# Edits to a nanobody against a YggU family protein from Parcubacteria group

## Starting design

The target was a YggU family protein from Parcubacteria group; the sequence used may be one domain of it. No binding was measured for this report: every structure and every outcome in it was computed.

Target sequence: MYIKVEVLAGAKEESVEKTGCDSFVISVREKAEQNSANRRILELIRTEFGGRGVVVKIISGHHSPRKILSVEKPPPRRPAEEARKNPPEKRDLK

Starting nanobody sequence: QVQLVESGGGLVQAGGSLRLSCAASGFTSVPVLVHWYRQAPGKEREWVAAILRNGDNTHYADSVKGRFTISRDNAKNTVYLQMNSLKPEDTAVYYCNVRNFKGFDFDDDYWGQGTQVTVSS

Here is the predicted structure of the unmutated complex.
Amino acid sequence: MYIKVEVLAGAKEESVEKTGCDSFVISVREKAEQNSANRRILELIRTEFGGRGVVVKIISGHHSPRKILSVEKPPPRRPAEEARKNPPEKRDLK
Amino acid sequence: QVQLVESGGGLVQAGGSLRLSCAASGFTSVPVLVHWYRQAPGKEREWVAAILRNGDNTHYADSVKGRFTISRDNAKNTVYLQMNSLKPEDTAVYYCNVRNFKGFDFDDDYWGQGTQVTVSS
Repeated sequence: MYIKVEVLAGAKEESVEKTGCDSFVISVREKAEQNSANRRILELIRTEFGGRGVVVKIISGHHSPRKILSVEKPPPRRPAEEARKNPPEKRDLK
Repeated sequence: QVQLVESGGGLVQAGGSLRLSCAASGFTSVPVLVHWYRQAPGKEREWVAAILRNGDNTHYADSVKGRFTISRDNAKNTVYLQMNSLKPEDTAVYYCNVRNFKGFDFDDDYWGQGTQVTVSS
């Protein structure tokens, strides 16, 4: 899936704020000119989408505050193992 | 109708101060992300500052840090830019911008008409 991100670099504090179903505003401490800002953005979005096994990539805007990212979630566990412990769950992503 | 109206510009001597206001109307909710931009004649538009809905989350261009303060009053749907220690280099038309997350380009955003700031030496 794709998400739109507005990045505010050089912030005093980090933040992640969802602004719509597919959009976020992210503040990072890192300066805009460095790959460290992009790496931190990817880490924050990966955590926002569940952490382990989530793959996040910059699709466009590597050097822009306005980015498009791809987010790939891991496949769900097999239903038989999950169904015994967890009643029907809300759907993850559309 | 979405509308942004800047005010508070004017002529001021170097070292002086001005306070700009951006009054927002027609939005269904308080804008999440509001920017100030400026554009001097013959130059490209330059980002100045940003504020998120949480008014404590603020950001500044290096050229204005320590001199300019962005703030907001969500009850009045208004964003402010307090400009202190003004320099001739700060002379520009100042624009308020609300990020439109349904688009990608700056042309898709909501823009005010601008307010002129002129700093004499």

Residues are numbered sequentially along each chain. The binder's three CDR loops were modelled against target strands that include Glu6, Leu8, Thr19 and Val25, and against the loop from Gly10 to Glu13. In CDR1, Val32 packed on target Thr19, Leu33 packed on Glu6, and His35 hydrogen-bonded to Glu6. In CDR2, Leu52 packed on Val25, Asn57 hydrogen-bonded to Ser15, and His59 packed on Leu8 and hydrogen-bonded to Ser27. In CDR3, Phe101 covered Glu6, Thr19, Ser23 and Val25 while its backbone hydrogen-bonded to Lys4. Arg99 formed a salt bridge with Glu6, and Asp109 formed one with Arg66. This design was the first reference.

## 1. Phe101Glu + Lys102Glu

In the Phe101Glu + Lys102Glu variant, recognition of the target was predicted to be poorer than in the reference, which stayed in place. Phe101 had been the broadest CDR3 contact, whereas Lys102 only grazed target Lys4. The mutant's own pose was too uncertain to read. Glu101 probably gave up aromatic packing and put a negative charge near target Glu6.

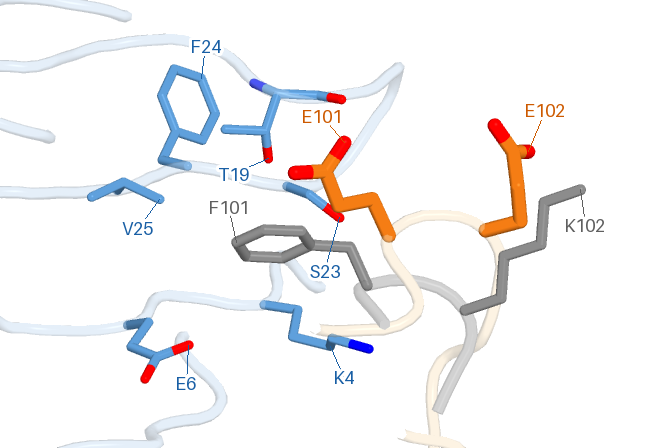
Close-up of Phe101Glu + Lys102Glu, with the old side chains in gray, the new ones in orange and target residues, including Lys4, Glu6, Thr19 and Val25, in blue. Here and below, any dashes link polar atoms that lie close in one sampled model; the description keeps to bonds found in a majority of the models.

## 2. Leu33Tyr + Arg53Asn

The binder carrying Leu33Tyr + Arg53Asn was predicted to underperform the reference in binding the target, and neither edit was kept. Leu33 had packed on target Glu6, and Arg53 had lain at the edge of contact with Glu17. The new contacts could not be modelled reliably. One plausible factor is that asparagine lacks the positive charge that arginine held near Glu17.

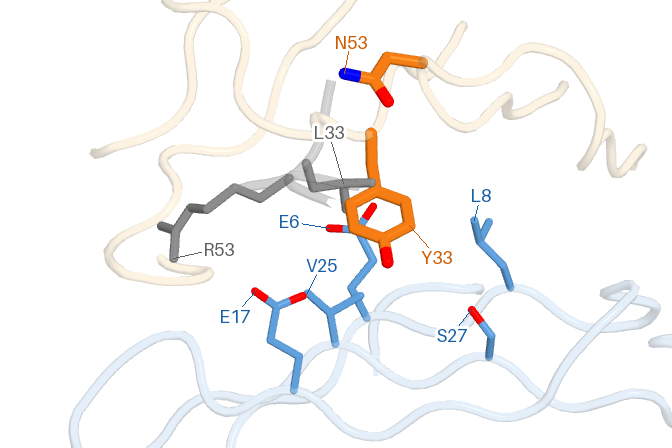
Close-up of Leu33Tyr + Arg53Asn near target residues Glu6, Leu8, Glu17, Val25 and Ser27.

## 3. Phe101Glu + Lys102Phe + Gly103Asp

For the binder carrying Phe101Glu + Lys102Phe + Gly103Asp, association with the target was predicted to be disfavored relative to the reference, which remained the starting design. Lys102 and Gly103 had each made only marginal contact with target Lys4, so Phe101 was the main contact altered. No dependable pose showed where the new side chains went. As with the earlier Glu101 mutant, lost packing and a negative charge near Glu6 are the likely problem.

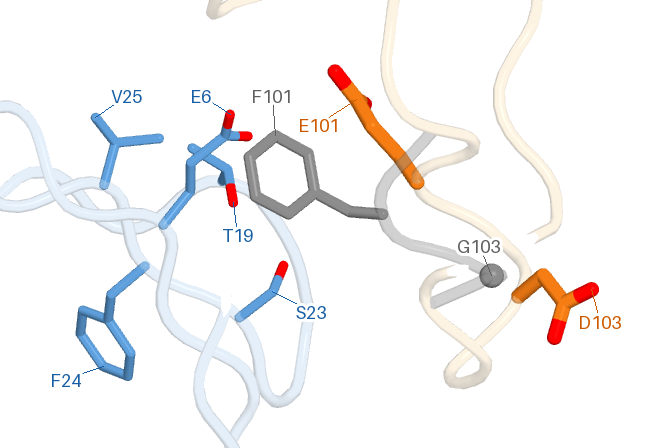
Close-up of Phe101Glu and Gly103Asp near target residues Glu6, Thr19, Ser23, Phe24 and Val25.

## 4. Val32Ala + Asp109Arg

Variant Val32Ala + Asp109Arg was computed to be affinity-lowering, and the reference was unchanged. Val32 had packed on target Thr19, and Asp109 had paired with Arg66 in a salt bridge. The mutant's interface was not resolved with confidence. Arg109 would probably have repelled Arg66, replacing an attraction between opposite charges with a clash of like ones.

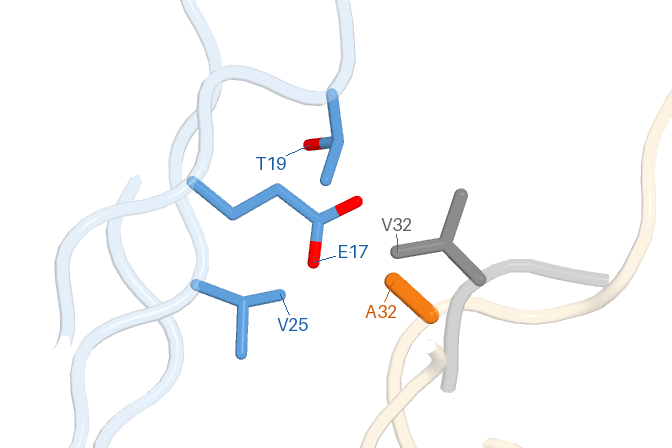
Close-up of Val32Ala near target residues Glu17, Thr19 and Val25.

## 5. Leu52Val + His59Leu

In the Leu52Val + His59Leu variant, recognition of the target was predicted to be far better than in the reference, and both edits were carried forward. Leu59 still packed on target Leu8, without histidine's hydrogen bond to Ser27. Val52 lost the packing on Val25 and made only light contacts. Elsewhere, Val32 reached Glu17 and Val25, and the Asn57 side chain hydrogen-bonded to the backbone of Lys12 instead of to Ser15. The Arg99 salt bridge with Glu6 was lost. A nonpolar Leu59 probably matched Leu8 better, though the two edits were not separated.

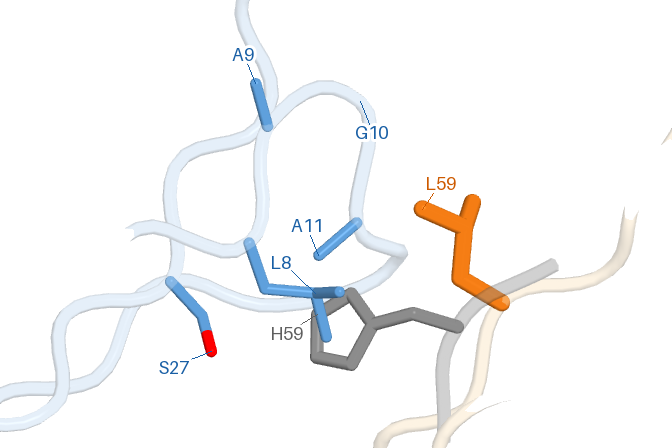
Close-up of His59Leu near target residues Leu8, Ala9, Gly10, Ala11 and Ser27.

## 6. Leu33Ile + Arg53Lys + Asn57Asp

The binder carrying Leu33Ile + Arg53Lys + Asn57Asp was predicted to underperform the new reference by a large margin, and the edits were dropped. In the reference, Leu33 packed on target Glu6 and Val25, Arg53 formed a salt bridge with Glu17, and the Asn57 side chain hydrogen-bonded to Ser27 and to the backbone of Lys12 and Glu13. None of the replacements could be placed reliably. Asp57 may have been repelled by nearby Glu13.

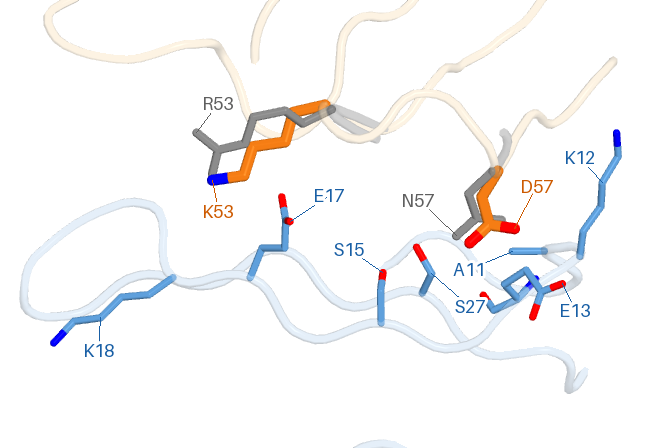
Close-up of Asn57Asp and Arg53Lys, laid onto the earlier design's pose, near target residues Lys12, Glu13, Ser15, Glu17 and Ser27.

## 7. Ala50Gly + Leu59His

For the binder carrying Ala50Gly + Leu59His, association with the target was predicted to be strongly disfavored relative to the reference, which stayed as it was. Residue 50 grazed target Leu8 before and after. His59 packed on Leu8, Ala9 and Gly10 and hydrogen-bonded to the backbone of the last two, while the hydrogen bond from Thr58 to Lys12 disappeared. By contact alone, His59 looked richer than Leu59, so the contacts do not account for the result.

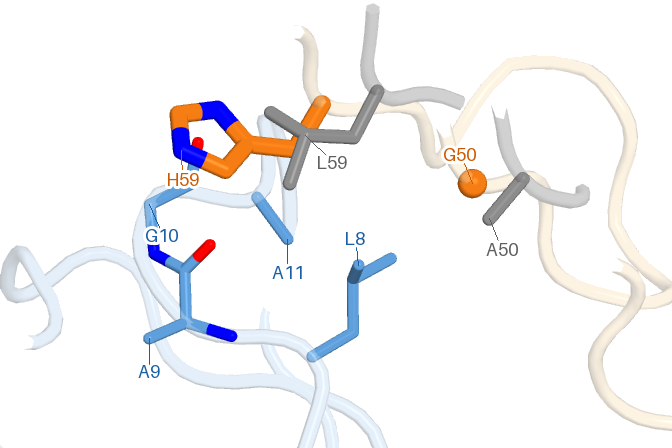
Close-up of Leu59His and Ala50Gly near target residues Leu8, Ala9, Gly10 and Ala11.

## 8. Val52Gly + Leu59His

Variant Val52Gly + Leu59His was computed to be strongly affinity-lowering, and neither edit was retained. His59 again packed on target Leu8 and Gly10 and hydrogen-bonded to the backbone of Ala9. Gly52 made no lasting contact, Asn57 and Thr58 lost their hydrogen bonds to Lys12, and binder Asp56 came close to Glu13, a like charge. Glycine, with no side chain, probably left the space at position 52 unfilled.

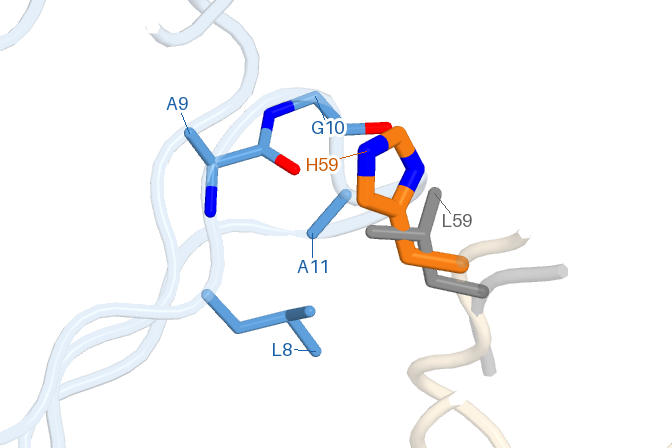
Close-up of Leu59His near target residues Leu8, Ala9, Gly10 and Ala11.

## 9. Leu33His + Asn57Gln

In the Leu33His + Asn57Gln variant, recognition of the target was predicted to be far poorer than in the reference, which was kept. Leu33 had packed on target Glu6 and Val25, and Asn57 had bonded to Ser27 and the Lys12-Glu13 backbone. The mutant's contacts stayed unclear. Glutamine keeps the amide but is longer, so it may not have fitted where asparagine did.

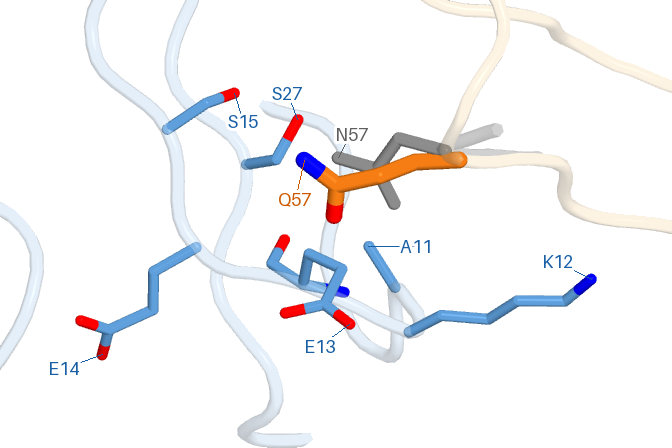
Close-up of Asn57Gln, laid onto the earlier design's pose, near target residues Lys12, Glu13, Ser15 and Ser27.

## 10. Phe101Ile + Asp109Ser

The binder carrying Phe101Ile + Asp109Ser was predicted to underperform the reference by a wide margin, and the reference held. Ile101 packed only on target Thr19, losing Lys4, Glu6, Ser23 and the backbone hydrogen bond to Lys4. Ser109 made no stable contact in place of the salt bridge with Arg66. New contacts from Gly103 and Phe106 to Lys4 did not compensate. Isoleucine is smaller than phenylalanine and not aromatic, which probably explains its narrower coverage.

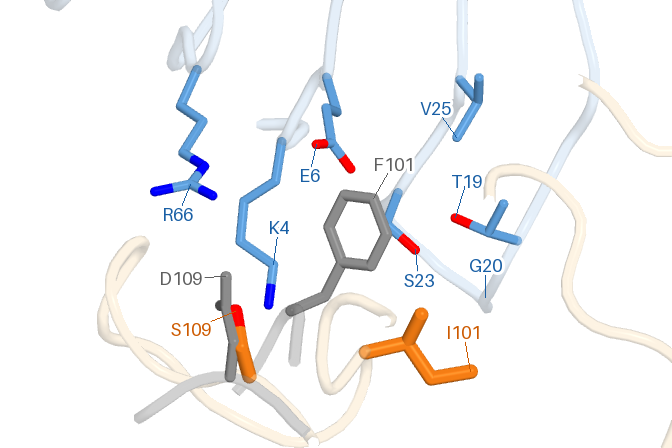
Close-up of Phe101Ile + Asp109Ser near target residues Lys4, Glu6, Thr19, Ser23 and Arg66.

## 11. Arg53Glu + Arg99Gly

For the binder carrying Arg53Glu + Arg99Gly, association with the target was predicted to be heavily disfavored relative to the reference, which was not replaced. Arg53 had formed a salt bridge with target Glu17. Arg99 had packed on Glu6 and Arg66, and its side chain had hydrogen-bonded to the backbone of Val5. No trustworthy pose was obtained. Glu53 would probably have repelled Glu17.

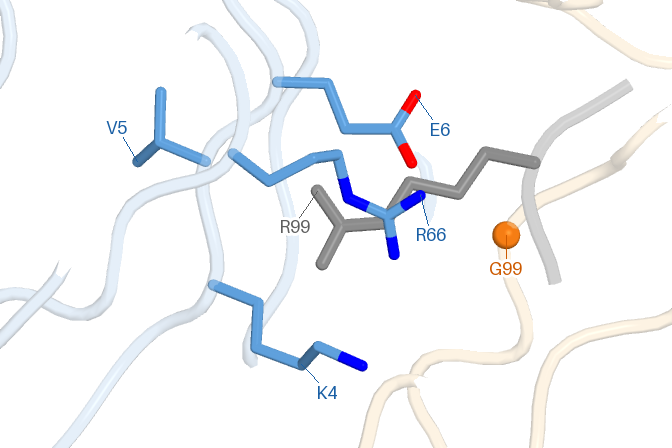
Close-up of Arg99Gly near target residues Lys4, Val5, Glu6 and Arg66.

## 12. Thr58Pro + Leu59Phe + Arg99Lys

Variant Thr58Pro + Leu59Phe + Arg99Lys was computed to be strongly affinity-lowering, and all three edits were discarded. Thr58 had hydrogen-bonded to target Lys12, Leu59 had packed on Leu8, and Arg99 had spanned Val5, Glu6 and Arg66. The replacement contacts were not modelled with confidence. The proline side chain cannot hydrogen-bond, so the link to Lys12 was probably lost.

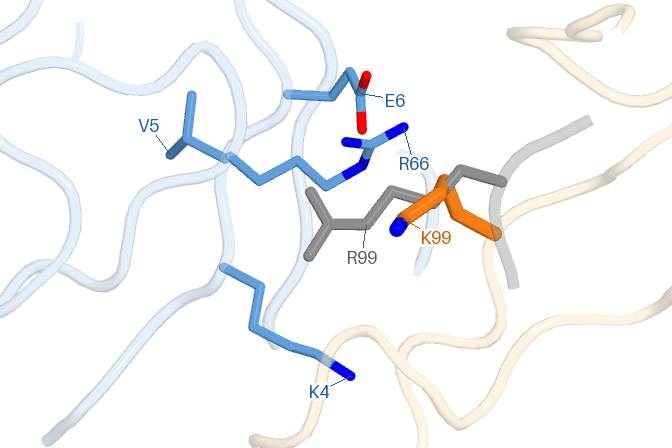
Close-up of Arg99Lys near target residues Lys4, Val5, Glu6 and Arg66.

## 13. His35Pro + Arg99Ile

In the His35Pro + Arg99Ile variant, recognition of the target was predicted to be far poorer than in the reference, which again stood. His35 had hydrogen-bonded to target Glu6, beside which Arg99 also packed. The mutant's arrangement remained uncertain. Both new side chains are nonpolar, so neither could offer Glu6 a hydrogen bond or a charge, a likely handicap.

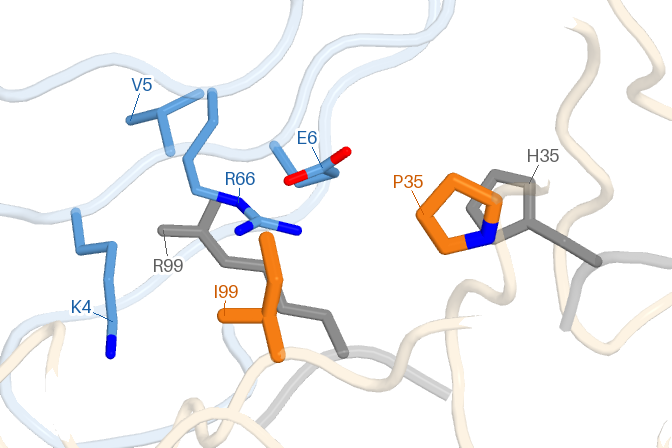
Close-up of Arg99Ile + His35Pro near target residues Lys4, Val5, Glu6 and Arg66.

## 14. Ala50Gly + Val52Leu + Phe106Ala

The binder carrying Ala50Gly + Val52Leu + Phe106Ala was predicted to outperform the reference in binding the target, and it became the new reference with all three edits. Leu52 packed on target Leu8, where Val52 had made only light contact. Gly50 made no steady contact, and Ala106 merely grazed Arg66, on which Phe106 had packed. Leu59 now also packed on Gly10 and Phe101 on Val5, while Arg99 lost its hydrogen bond to the Val5 backbone. The larger nonpolar Leu52 probably helped, but the edits were not tested singly.

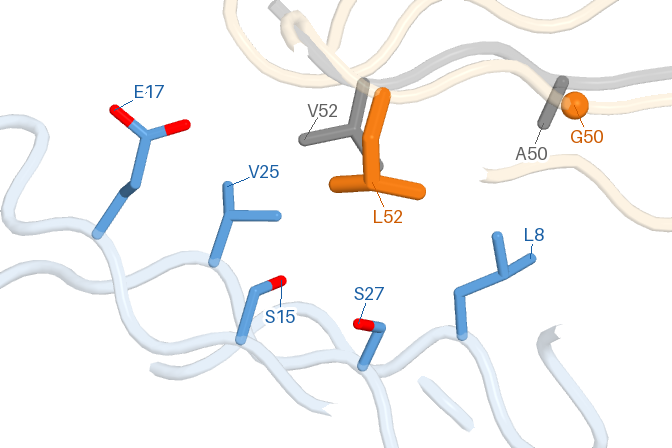
Close-up of Val52Leu and Ala50Gly near target residues Leu8, Ser15, Glu17, Val25 and Ser27.

## 15. Val32Pro + Thr58Ser + Phe101Arg

For the binder carrying Val32Pro + Thr58Ser + Phe101Arg, association with the target was predicted to be strongly disfavored relative to the reference, which was retained. Arg101 kept the backbone hydrogen bond to target Lys4, and its side chain gained one to the Thr19 backbone, but it packed only on Thr19. Pro32 lost Glu17, and Ser58 lost Thr58's slight contact with Ala11 and Lys12. Arginine probably could not replace the broad aromatic packing of Phe101.

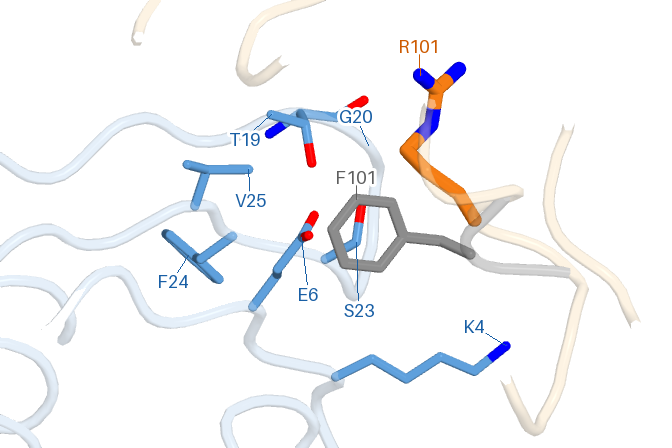
Close-up of Phe101Arg near target residues Lys4, Glu6, Thr19, Ser23 and Val25.

## 16. Asn57Arg + Phe101Val

Variant Asn57Arg + Phe101Val was computed to be strongly affinity-lowering, so the reference did not change. Asn57 had held target Ser27 and the Lys12-Glu13 backbone, and Phe101 had packed across Lys4, Val5, Glu6, Thr19, Ser23 and Val25. The new contacts could not be established. Valine is probably too small to cover the surface that phenylalanine did.

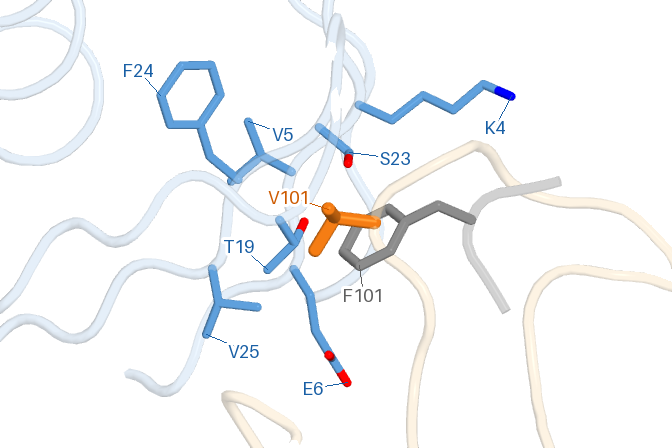
Close-up of Phe101Val, laid onto the earlier design's pose, near target residues Lys4, Val5, Glu6, Thr19 and Val25.

## 17. His35Thr + Asp105Ser

In the His35Thr + Asp105Ser variant, recognition of the target was predicted to be poorer than in the reference, and the edits were not adopted. Thr35 made no lasting contact, so the hydrogen bond from His35 to target Glu6 was gone, and Leu33 no longer packed on Glu6. Residue 105 stayed at the margin of contact with Arg66. Threonine is smaller than histidine and probably fell short of Glu6.

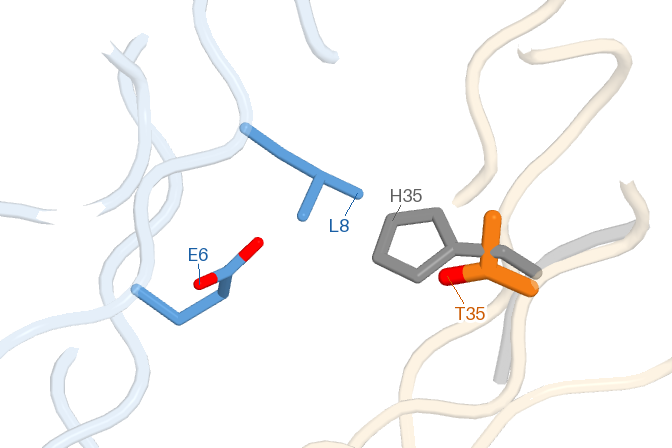
Close-up of His35Thr near target residues Glu6 and Leu8.

## Final design

The overall best was the Ala50Gly + Val52Leu + Phe106Ala mutant, predicted to bind far better than the starting design. It differed from the start by Ala50Gly, His59Leu and Phe106Ala; residue 52 was leucine again.

Final nanobody sequence: QVQLVESGGGLVQAGGSLRLSCAASGFTSVPVLVHWYRQAPGKEREWVAGILRNGDNTLYADSVKGRFTISRDNAKNTVYLQMNSLKPEDTAVYYCNVRNFKGFDADDDYWGQGTQVTVSS

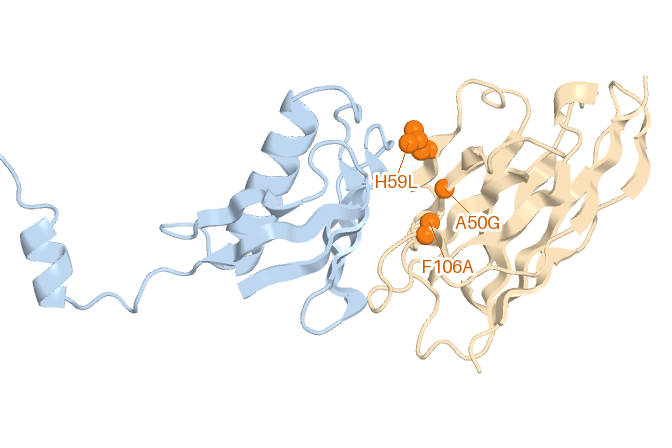
The whole final complex, with the target in pale blue, the binder in pale orange and the side chains that differ from the start as orange spheres.

## What this target wants from a binder

The predictions favored a large aromatic side chain at position 101, lying across target Lys4, Glu6, Thr19 and Val25. Glutamate, isoleucine, arginine and valine were all tried there, always alongside other edits, and every such mutant fell behind.

At position 59 they favored leucine against target Leu8. Both returns to histidine fared far worse despite added contacts, though each came with a second edit. Leucine at 52 also suited Leu8 in the final design, while the valine tried there had been part of an improvement too, so that preference is less certain.

Around the acidic residues, the predictions favored His35 near Glu6 and Arg53 paired with Glu17. Asparagine, lysine and glutamate at 53 all appeared in losing mutants, so charge alone may not be enough. Arg99, beside Glu6 and Arg66, was likewise never replaced successfully. Asp109 suited Arg66, and arginine or serine there accompanied losses.

Asn57 appeared to need a compact, neutral amide near Lys12, Glu13 and Ser27; aspartate, glutamine and arginine all came with large predicted losses. Leu33 was best left as leucine, since tyrosine, isoleucine and histidine each featured in weaker predicted binders. Positions 50 and 106 tolerated small residues in the final combination.

The main things to avoid are negative charge facing Glu6, Glu13 or Glu17, positive charge facing Arg66, and small or polar replacements for Phe101. Because nearly every edit was tested in company, these remain leanings of the predictions, not isolated effects.